# Tuning an antibody Fv against a DUF1540 protein

The target was a DUF1540 domain-containing protein from Eubacteriales. The site, made mostly of loops with a few strand residues, was contacted by both chains of an antibody Fv.

Target sequence: MQDGSLNCNATNCLHNFNFECKAGAINVGGRSAVETSGTTCTTFIDKAKSSFVNSIDALDTEVSNIKCEAYNCIHNENKGCHAENVQIDVQNACCNTFKCE

Starting Fv: VH: QVQLVQSGAEVKKPGASVKVSCKASGYTLKSNVSHWVRQAPGQGLEWMGYISINFDVTSYHQNFKDRVTMTRDTSISTAYMELSRLRSDDTAVYYCARLESTPSSRDLWMIWGQGTTVTVSS VL: DIVMSQSPSSLSASVGDRVTITCKSSQSLLIPYLGHHSAAWYQQKPGKSPKLLIYWASKRASGVPDRFSGSGSGTDFTLTISSLQPEDFATYYCQQLDPKFTFGQGTKLEIK

The two are predicted to dock like this:
Amino acid sequence: MQDGSLNCNATNCLHNFNFECKAGAINVGGRSAVETSGTTCTTFIDKAKSSFVNSIDALDTEVSNIKCEAYNCIHNENKGCHAENVQIDVQNACCNTFKCE
Amino acid sequence: QVQLVQSGAEVKKPGASVKVSCKASGYTLKSNVSHWVRQAPGQGLEWMGYISINFDVTSYHQNFKDRVTMTRDTSISTAYMELSRLRSDDTAVYYCARLESTPSSRDLWMIWGQGTTVTVSS
Amino acid sequence: DIVMSQSPSSLSASVGDRVTITCKSSQSLLIPYLGHHSAAWYQQKPGKSPKLLIYWASKRASGVPDRFSGSGSGTDFTLTISSLQPEDFATYYCQQLDPKFTFGQGTKLEIK
């Protein structure tokens, strides 16, 4: 697998378009996470609660653009994500690709 | 040039299931999202849901959630939509579609399959 | 879910006429971060897949003739064909494309 891809079901996120992330880069939190529910995309912005009206150029977000603080994840190396593909869930924008072993 | 090629027409009885395939050919698409849309005779377009090809992750429209299953086979670049417990009002043309964009999302384009006619008759 | 209410359901017009089709959404289609409205318009001829005409409310898709234009913002959107041609006989659909696809009921345009 050459290109890492990011899919996001959090369609209530401001950055979501066509189930993809247009933020250009994301941060995934969860320094103490031992399961997916302990992770979260901290770049998430709820469109219903946002007053953001300025646009900037949208950018595709790929796996190489993830900064991850979930140190227990097997894909985390030096705060980078090395999974081939990453899925962000609608529930609390958690990372479903997280794996602790 | 990317094409979406769908499986051939199907005739089914009420209560049966149908599985429609959609194969992407040509260049690798940027988007991993395969949408499914149907159109009953003389009716409008109805979105059924999507599947992410790379992740086998789905989101279904509420009207189909109990009867639709979307799957994929990445080795042959193919998405599948299966609709179970067919009724006569499921007679429709079923389309797969991909929405593509430039990285900035300033330009968009749609790629549609040719459609698969499913006829449900008793 | 967002509802797209399209009107009229059908219309007849002559070659050369200006025609207008409208679409109203149940909530704003503005995507603030992108600065675009997620409204789109499709043309569909009998037996064919839909063809994208307009996206981002007003942007013409590649290869679409200049006589097709889109306008609108918020919840109100319009497709205009400025000088109707014989090949424009078709059914037209509005759509919102974020995050789910929601289509209007369609407008059958008959050329006379």

Numbering is sequential along each chain, not an antibody scheme. All structures were modelled, and every statement about binding came from a computed assessment of the interface, with nothing measured.

In the starting model, target F17 was surrounded by side chains from both antibody chains, while target F19 lay against heavy-chain V33 and Y50. Target E20, K22, K47, D57 and D60 supplied charges around this patch. Each mutant was built on and compared with the reference, meaning the best design up to that point.

## 1. Heavy-chain N32G + F55M + R106N

This mutant scored below the starting design. In that design, heavy-chain N32 hydrogen-bonded to target S5, heavy-chain F55 covered the target's strand residues N7, N85, V86 and Q87, and heavy-chain R106 formed a salt bridge with target D57. The mutant could not be placed reliably, so the loss of a polar group, a flat ring and a charge all remained possible causes.

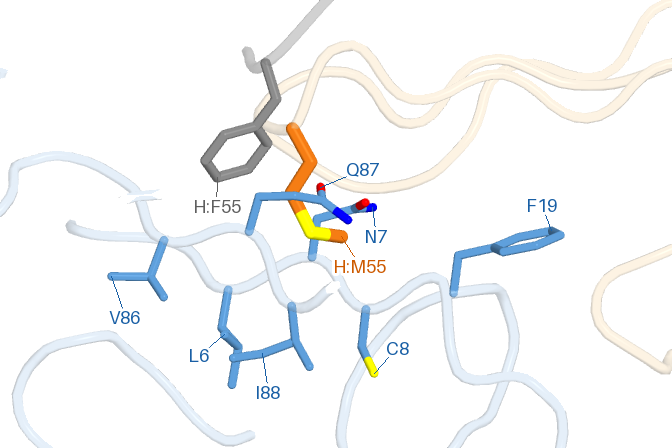
Heavy-chain F55M overlaid on the reference pose, with the old side chain gray, the new one orange and target residues, including N7, V86 and Q87, blue. In every panel, a dashed line is a polar contact in that particular model; some don't hold up in repeat predictions, and the text doesn't count them.

## 2. Heavy-chain V33Y + T102S + light-chain W56V

These edits were predicted to weaken binding. Heavy-chain V33 had rested against target F19 and light-chain W56 against target F17, while heavy-chain T102 only grazed target K22. No dependable pose emerged, but tyrosine may have crowded one phenylalanine while valine left the other less covered.

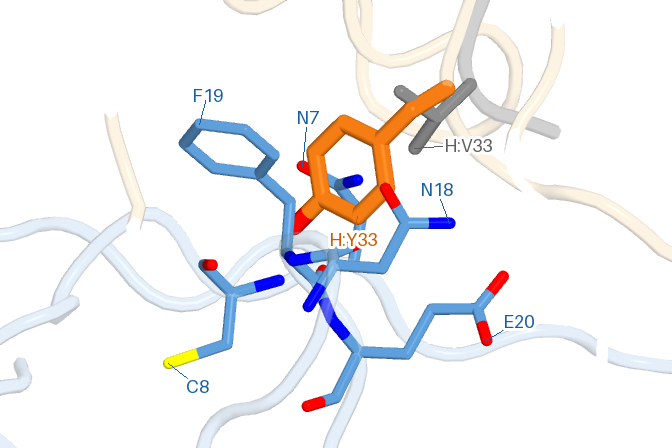
Heavy-chain V33Y overlaid on the reference pose, near target N18, F19 and E20.

## 3. Heavy-chain P103K + S105G

Predicted binding was essentially unchanged, and the pair was not kept. In the reference's CDR-H3, P103 lay against target D60 and S105 hydrogen-bonded to target K22. The new contacts were uncertain, so either both side chains were dispensable or gains offset losses.

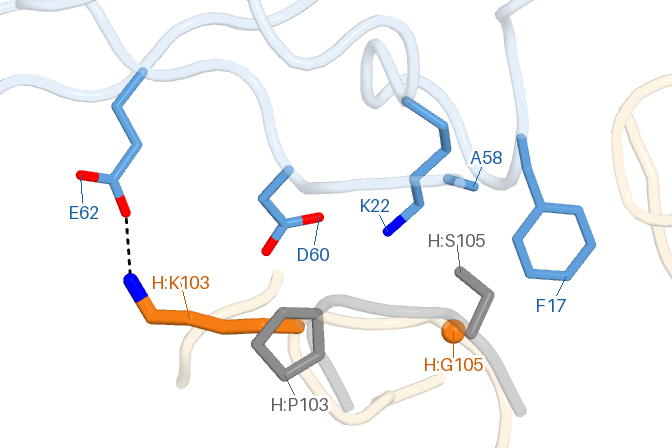
Heavy-chain P103K + S105G with target K22, D60 and E62.

## 4. Heavy-chain S31D + S104L + light-chain L34A

The combination was computed to be unfavorable. Heavy-chain S31 had hydrogen-bonded to target N18 and E20, heavy-chain S104 had brushed target A58, and light-chain L34 had touched target F17. Aspartate could have repelled target E20, and alanine offered less hydrophobic surface, though the model was too uncertain to confirm either idea.

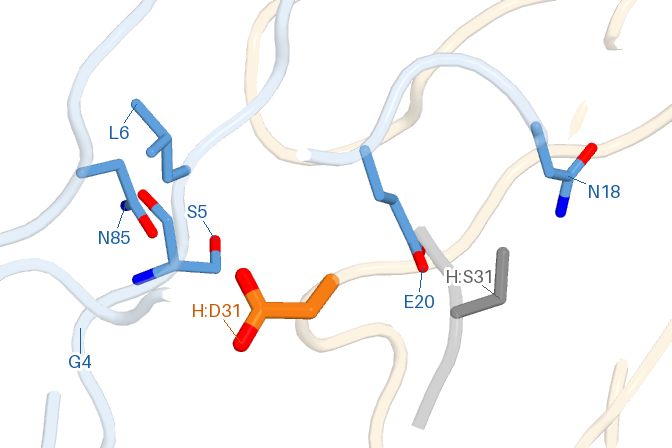
Heavy-chain S31D overlaid on the reference pose, near target S5, N18 and E20.

## 5. Heavy-chain L99K + light-chain L34N

Replacing these two leucines was predicted to impair binding. Both had contacted target F17, and heavy-chain L99 also made a backbone hydrogen bond to target N18. The mutant's placement was unresolved, but charged or polar groups were plausibly poor substitutes beside a phenyl ring.

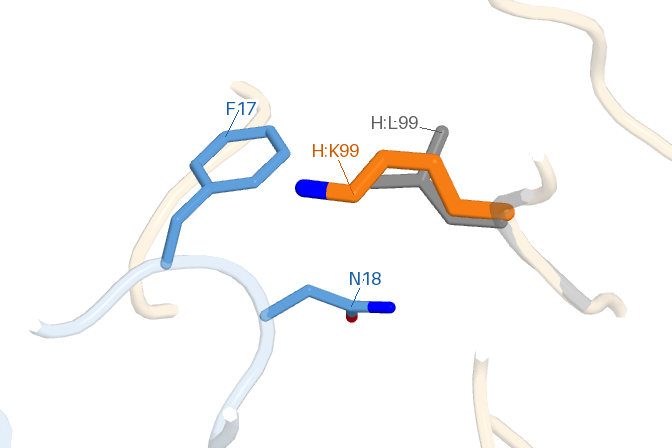
Heavy-chain L99K overlaid on the reference pose, beside target F17 and N18.

## 6. Light-chain P32A + P99G

This mutant scored about level with the reference, which stayed in place. Light-chain P32 had leaned on target L14, and light-chain P99 on target T11. No reliable new contacts were available, but neither proline ring appeared essential in this background.

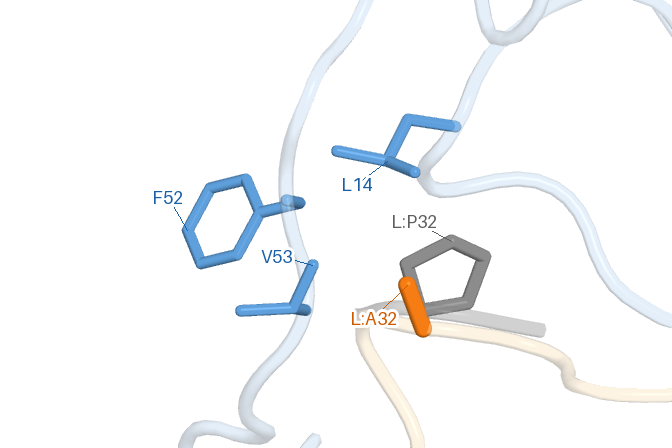
Light-chain P32A with target L14, F52 and V53.

## 7. Heavy-chain S52Q + light-chain I31E

The pair was predicted to strengthen binding greatly, and this mutant became the reference. Heavy-chain S52 had hardly reached target N7, whereas the longer glutamine hydrogen-bonded to target N9. Light-chain position 31 traded hydrophobic contact with target F17 for a salt bridge to target K47.

The changes spread further. Heavy-chain P103 gained a backbone-to-backbone hydrogen bond with target D60, and light-chain L30 and P32 picked up target F52 and K47, respectively. Heavy-chain V57 let go of target Q87, while light-chain Y33 and L97 lost target I56 and F17. The new polar pairings may have settled the loops into a better fit, but neither edit was tested alone.

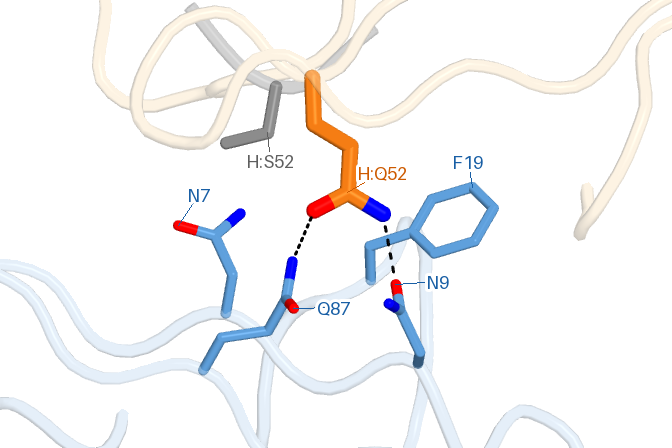
Heavy-chain S52Q with target N7, N9, F19 and Q87.

## 8. Heavy-chain R106G + light-chain W56Y

This mutant scored far below the new reference. Tyrosine kept the tryptophan's contact with target F17, but glycine lost the arginine's hydrogen bond to the backbone of target I56. Heavy-chain L99 also came off target F17, and target D60 lost its packing with heavy-chain K30 and its backbone bond to heavy-chain P103. That pattern suggested a loosened CDR-H3, although the smaller light-chain ring could have contributed.

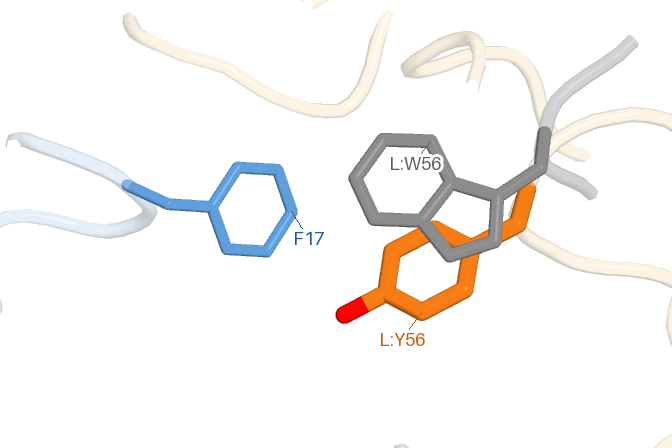
Light-chain W56Y beside target F17.

## 9. Heavy-chain L99I + light-chain P32A + L34G

With these edits, the Fv was predicted to bind much more weakly. In the reference, heavy-chain L99 touched target F17 and N18, and light-chain L34 touched target F17 and K22. Light-chain P32 met target L14 and K47 and paired its backbone with target V53 and N54. Thinner packing around target F17 was a reasonable guess, without a trustworthy pose to support it.

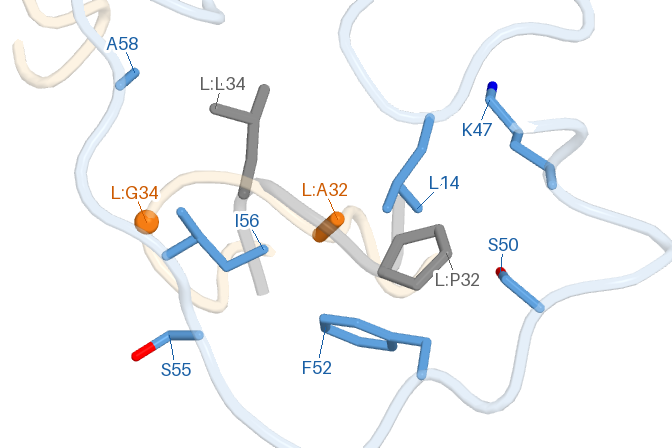
Light-chain P32A + L34G with target L14, K47, F52 and I56.

## 10. Heavy-chain S105T + light-chain L30I + D98G

This set was computed to be strongly unfavorable. Threonine lay against target F17 and K22 but lacked the serine's hydrogen bond to the latter. Light-chain position 30 lost target F52, and light-chain G98 gave up both target F17 and a hydrogen bond to the backbone of target N18. Target D60 lost the same contacts as in mutant 8, so the cost was probably shared across several spots.

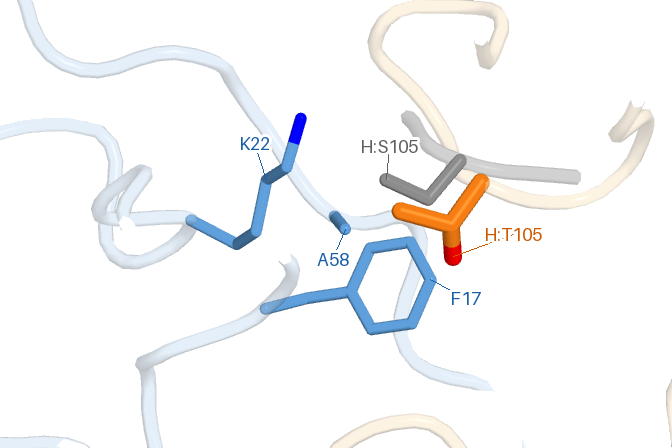
Heavy-chain S105T with target F17, K22 and A58.

## 11. Heavy-chain P103K + light-chain L34W

Together, these were predicted to impair binding severely. Heavy-chain P103 had held target D60, and light-chain L34 had fitted against target F17 and K22. Tryptophan may have been too bulky for that space, but the prediction settled on no clear arrangement.

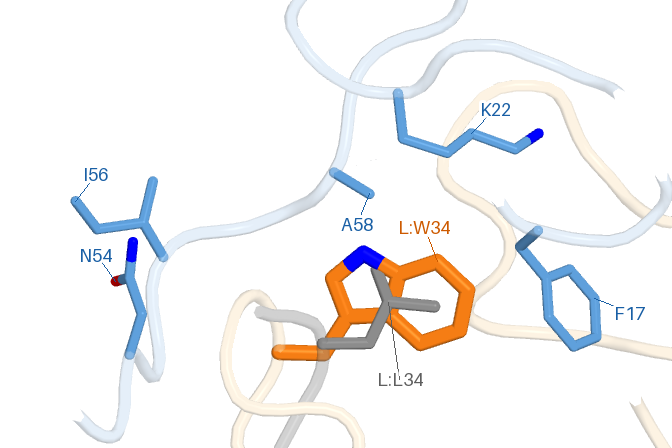
Light-chain L34W with target F17, K22, N54 and I56.

## 12. Heavy-chain P103K + S105E + light-chain D98I

The mutant scored far below the reference. Besides replacing the proline at target D60, it removed the side chains that hydrogen-bonded to target K22 and the backbone of target N18. Its own geometry was uncertain. Isoleucine could not reproduce the aspartate's bond, and any attraction between glutamate and target K22 apparently did not compensate.

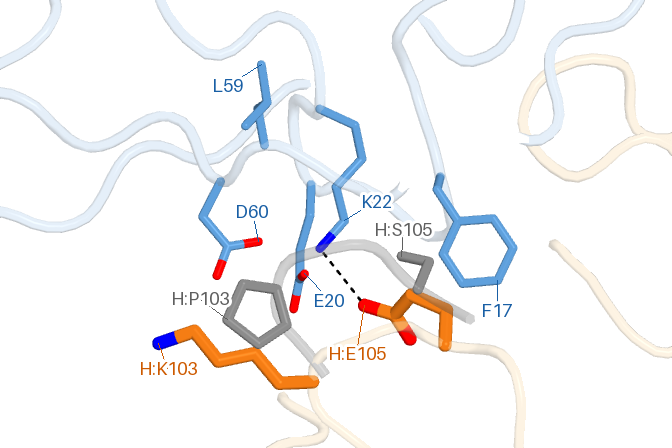
Heavy-chain S105E + P103K with target E20, K22 and D60.

## 13. Heavy-chain R106Q + light-chain L30S + Y33V

These edits were predicted to weaken binding sharply. Light-chain Y33 had spanned target L14, H15, K22, V53, S55 and A58, with backbone hydrogen bonds to target N54 and S55. Valine retained only target L14. Heavy-chain Q106 lost the bond to target I56, and light-chain S30 lost target F52. All three replacements seemed too short for the original contacts.

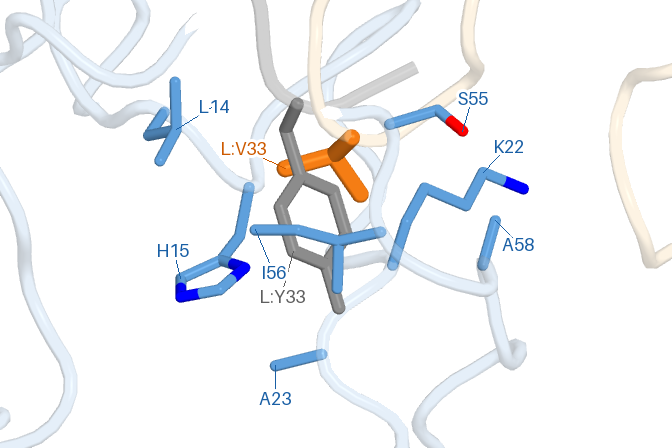
Light-chain Y33V with target L14, H15, K22 and S55.

## 14. Heavy-chain L29F + P103K + S105G

This mutant was predicted to bind more tightly and became the reference. Heavy-chain K103 preserved the packing and backbone bond with target D60 and added a salt bridge to target E62. Heavy-chain G105 only skimmed target K22, and heavy-chain position 29 made no consistent target contact before or after.

The salt bridge was an appealing explanation, yet P103K + S105G had been neutral in mutant 3. The difference could have come from the edits inherited from mutant 7 or from an indirect effect of L29F.

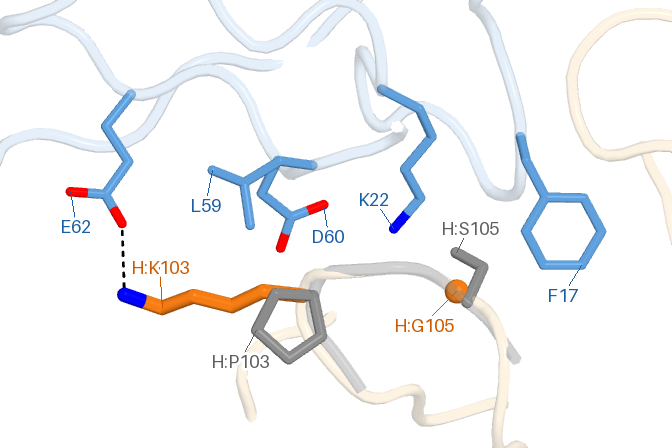
Heavy-chain P103K + S105G with target K22, L59, D60 and E62.

## 15. Heavy-chain K30M + Q52L + light-chain P32S

The three edits were computed to be highly unfavorable. Heavy-chain K30 had formed salt bridges with target E20 and D60, heavy-chain Q52 had hydrogen-bonded to target N7 and N9, and light-chain P32 had sat against target L14 and K47. No credible pose was obtained, but the inability of methionine and leucine to make those polar bonds was a likely factor.

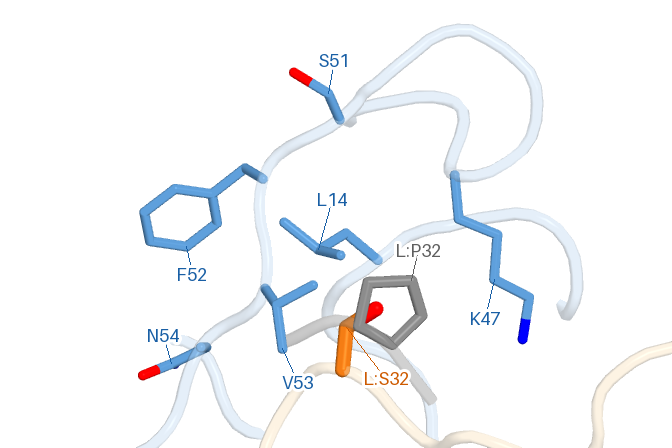
Light-chain P32S with target L14, K47, V53 and N54.

## The best design and what the target favored

Mutant 14 was the best overall, carrying heavy-chain L29F + S52Q + P103K + S105G and light-chain I31E. It scored far above the start, with moderate confidence in its predicted interface.

Final Fv: VH: QVQLVQSGAEVKKPGASVKVSCKASGYTFKSNVSHWVRQAPGQGLEWMGYIQINFDVTSYHQNFKDRVTMTRDTSISTAYMELSRLRSDDTAVYYCARLESTKSGRDLWMIWGQGTTVTVSS VL: DIVMSQSPSSLSASVGDRVTITCKSSQSLLEPYLGHHSAAWYQQKPGKSPKLLIYWASKRASGVPDRFSGSGSGTDFTLTISSLQPEDFATYYCQQLDPKFTFGQGTKLEIK

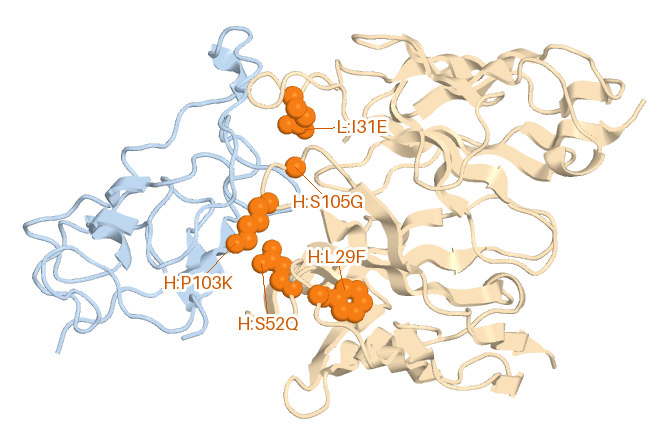
The final complex, with the target pale blue, the Fv pale orange and side chains that differ from the start as orange spheres.

The predictions favored a hydrophobic center, with heavy-chain L99 and L108 and light-chain L34 and W56 around target F17, and heavy-chain V33 and Y50 on target F19. Aromatic rings at heavy-chain 55 and light-chain 33 covered the neighboring strands and loops.

Around that center, they favored matched polar partners: lysines at heavy-chain 30 and 103 for target E20, D60 and E62, an acid at light-chain 31 for target K47, and a long amide at heavy-chain 52 for target N7 and N9. Heavy-chain R106 and light-chain D98 bonded to the target's backbone.

Because edits always came in groups, these preferences were inferences. On that basis, the predictions argued against resizing the leucines around target F17 or making them polar, shrinking light-chain Y33, or stripping the polar groups from heavy-chain K30, Q52 and R106 or light-chain D98.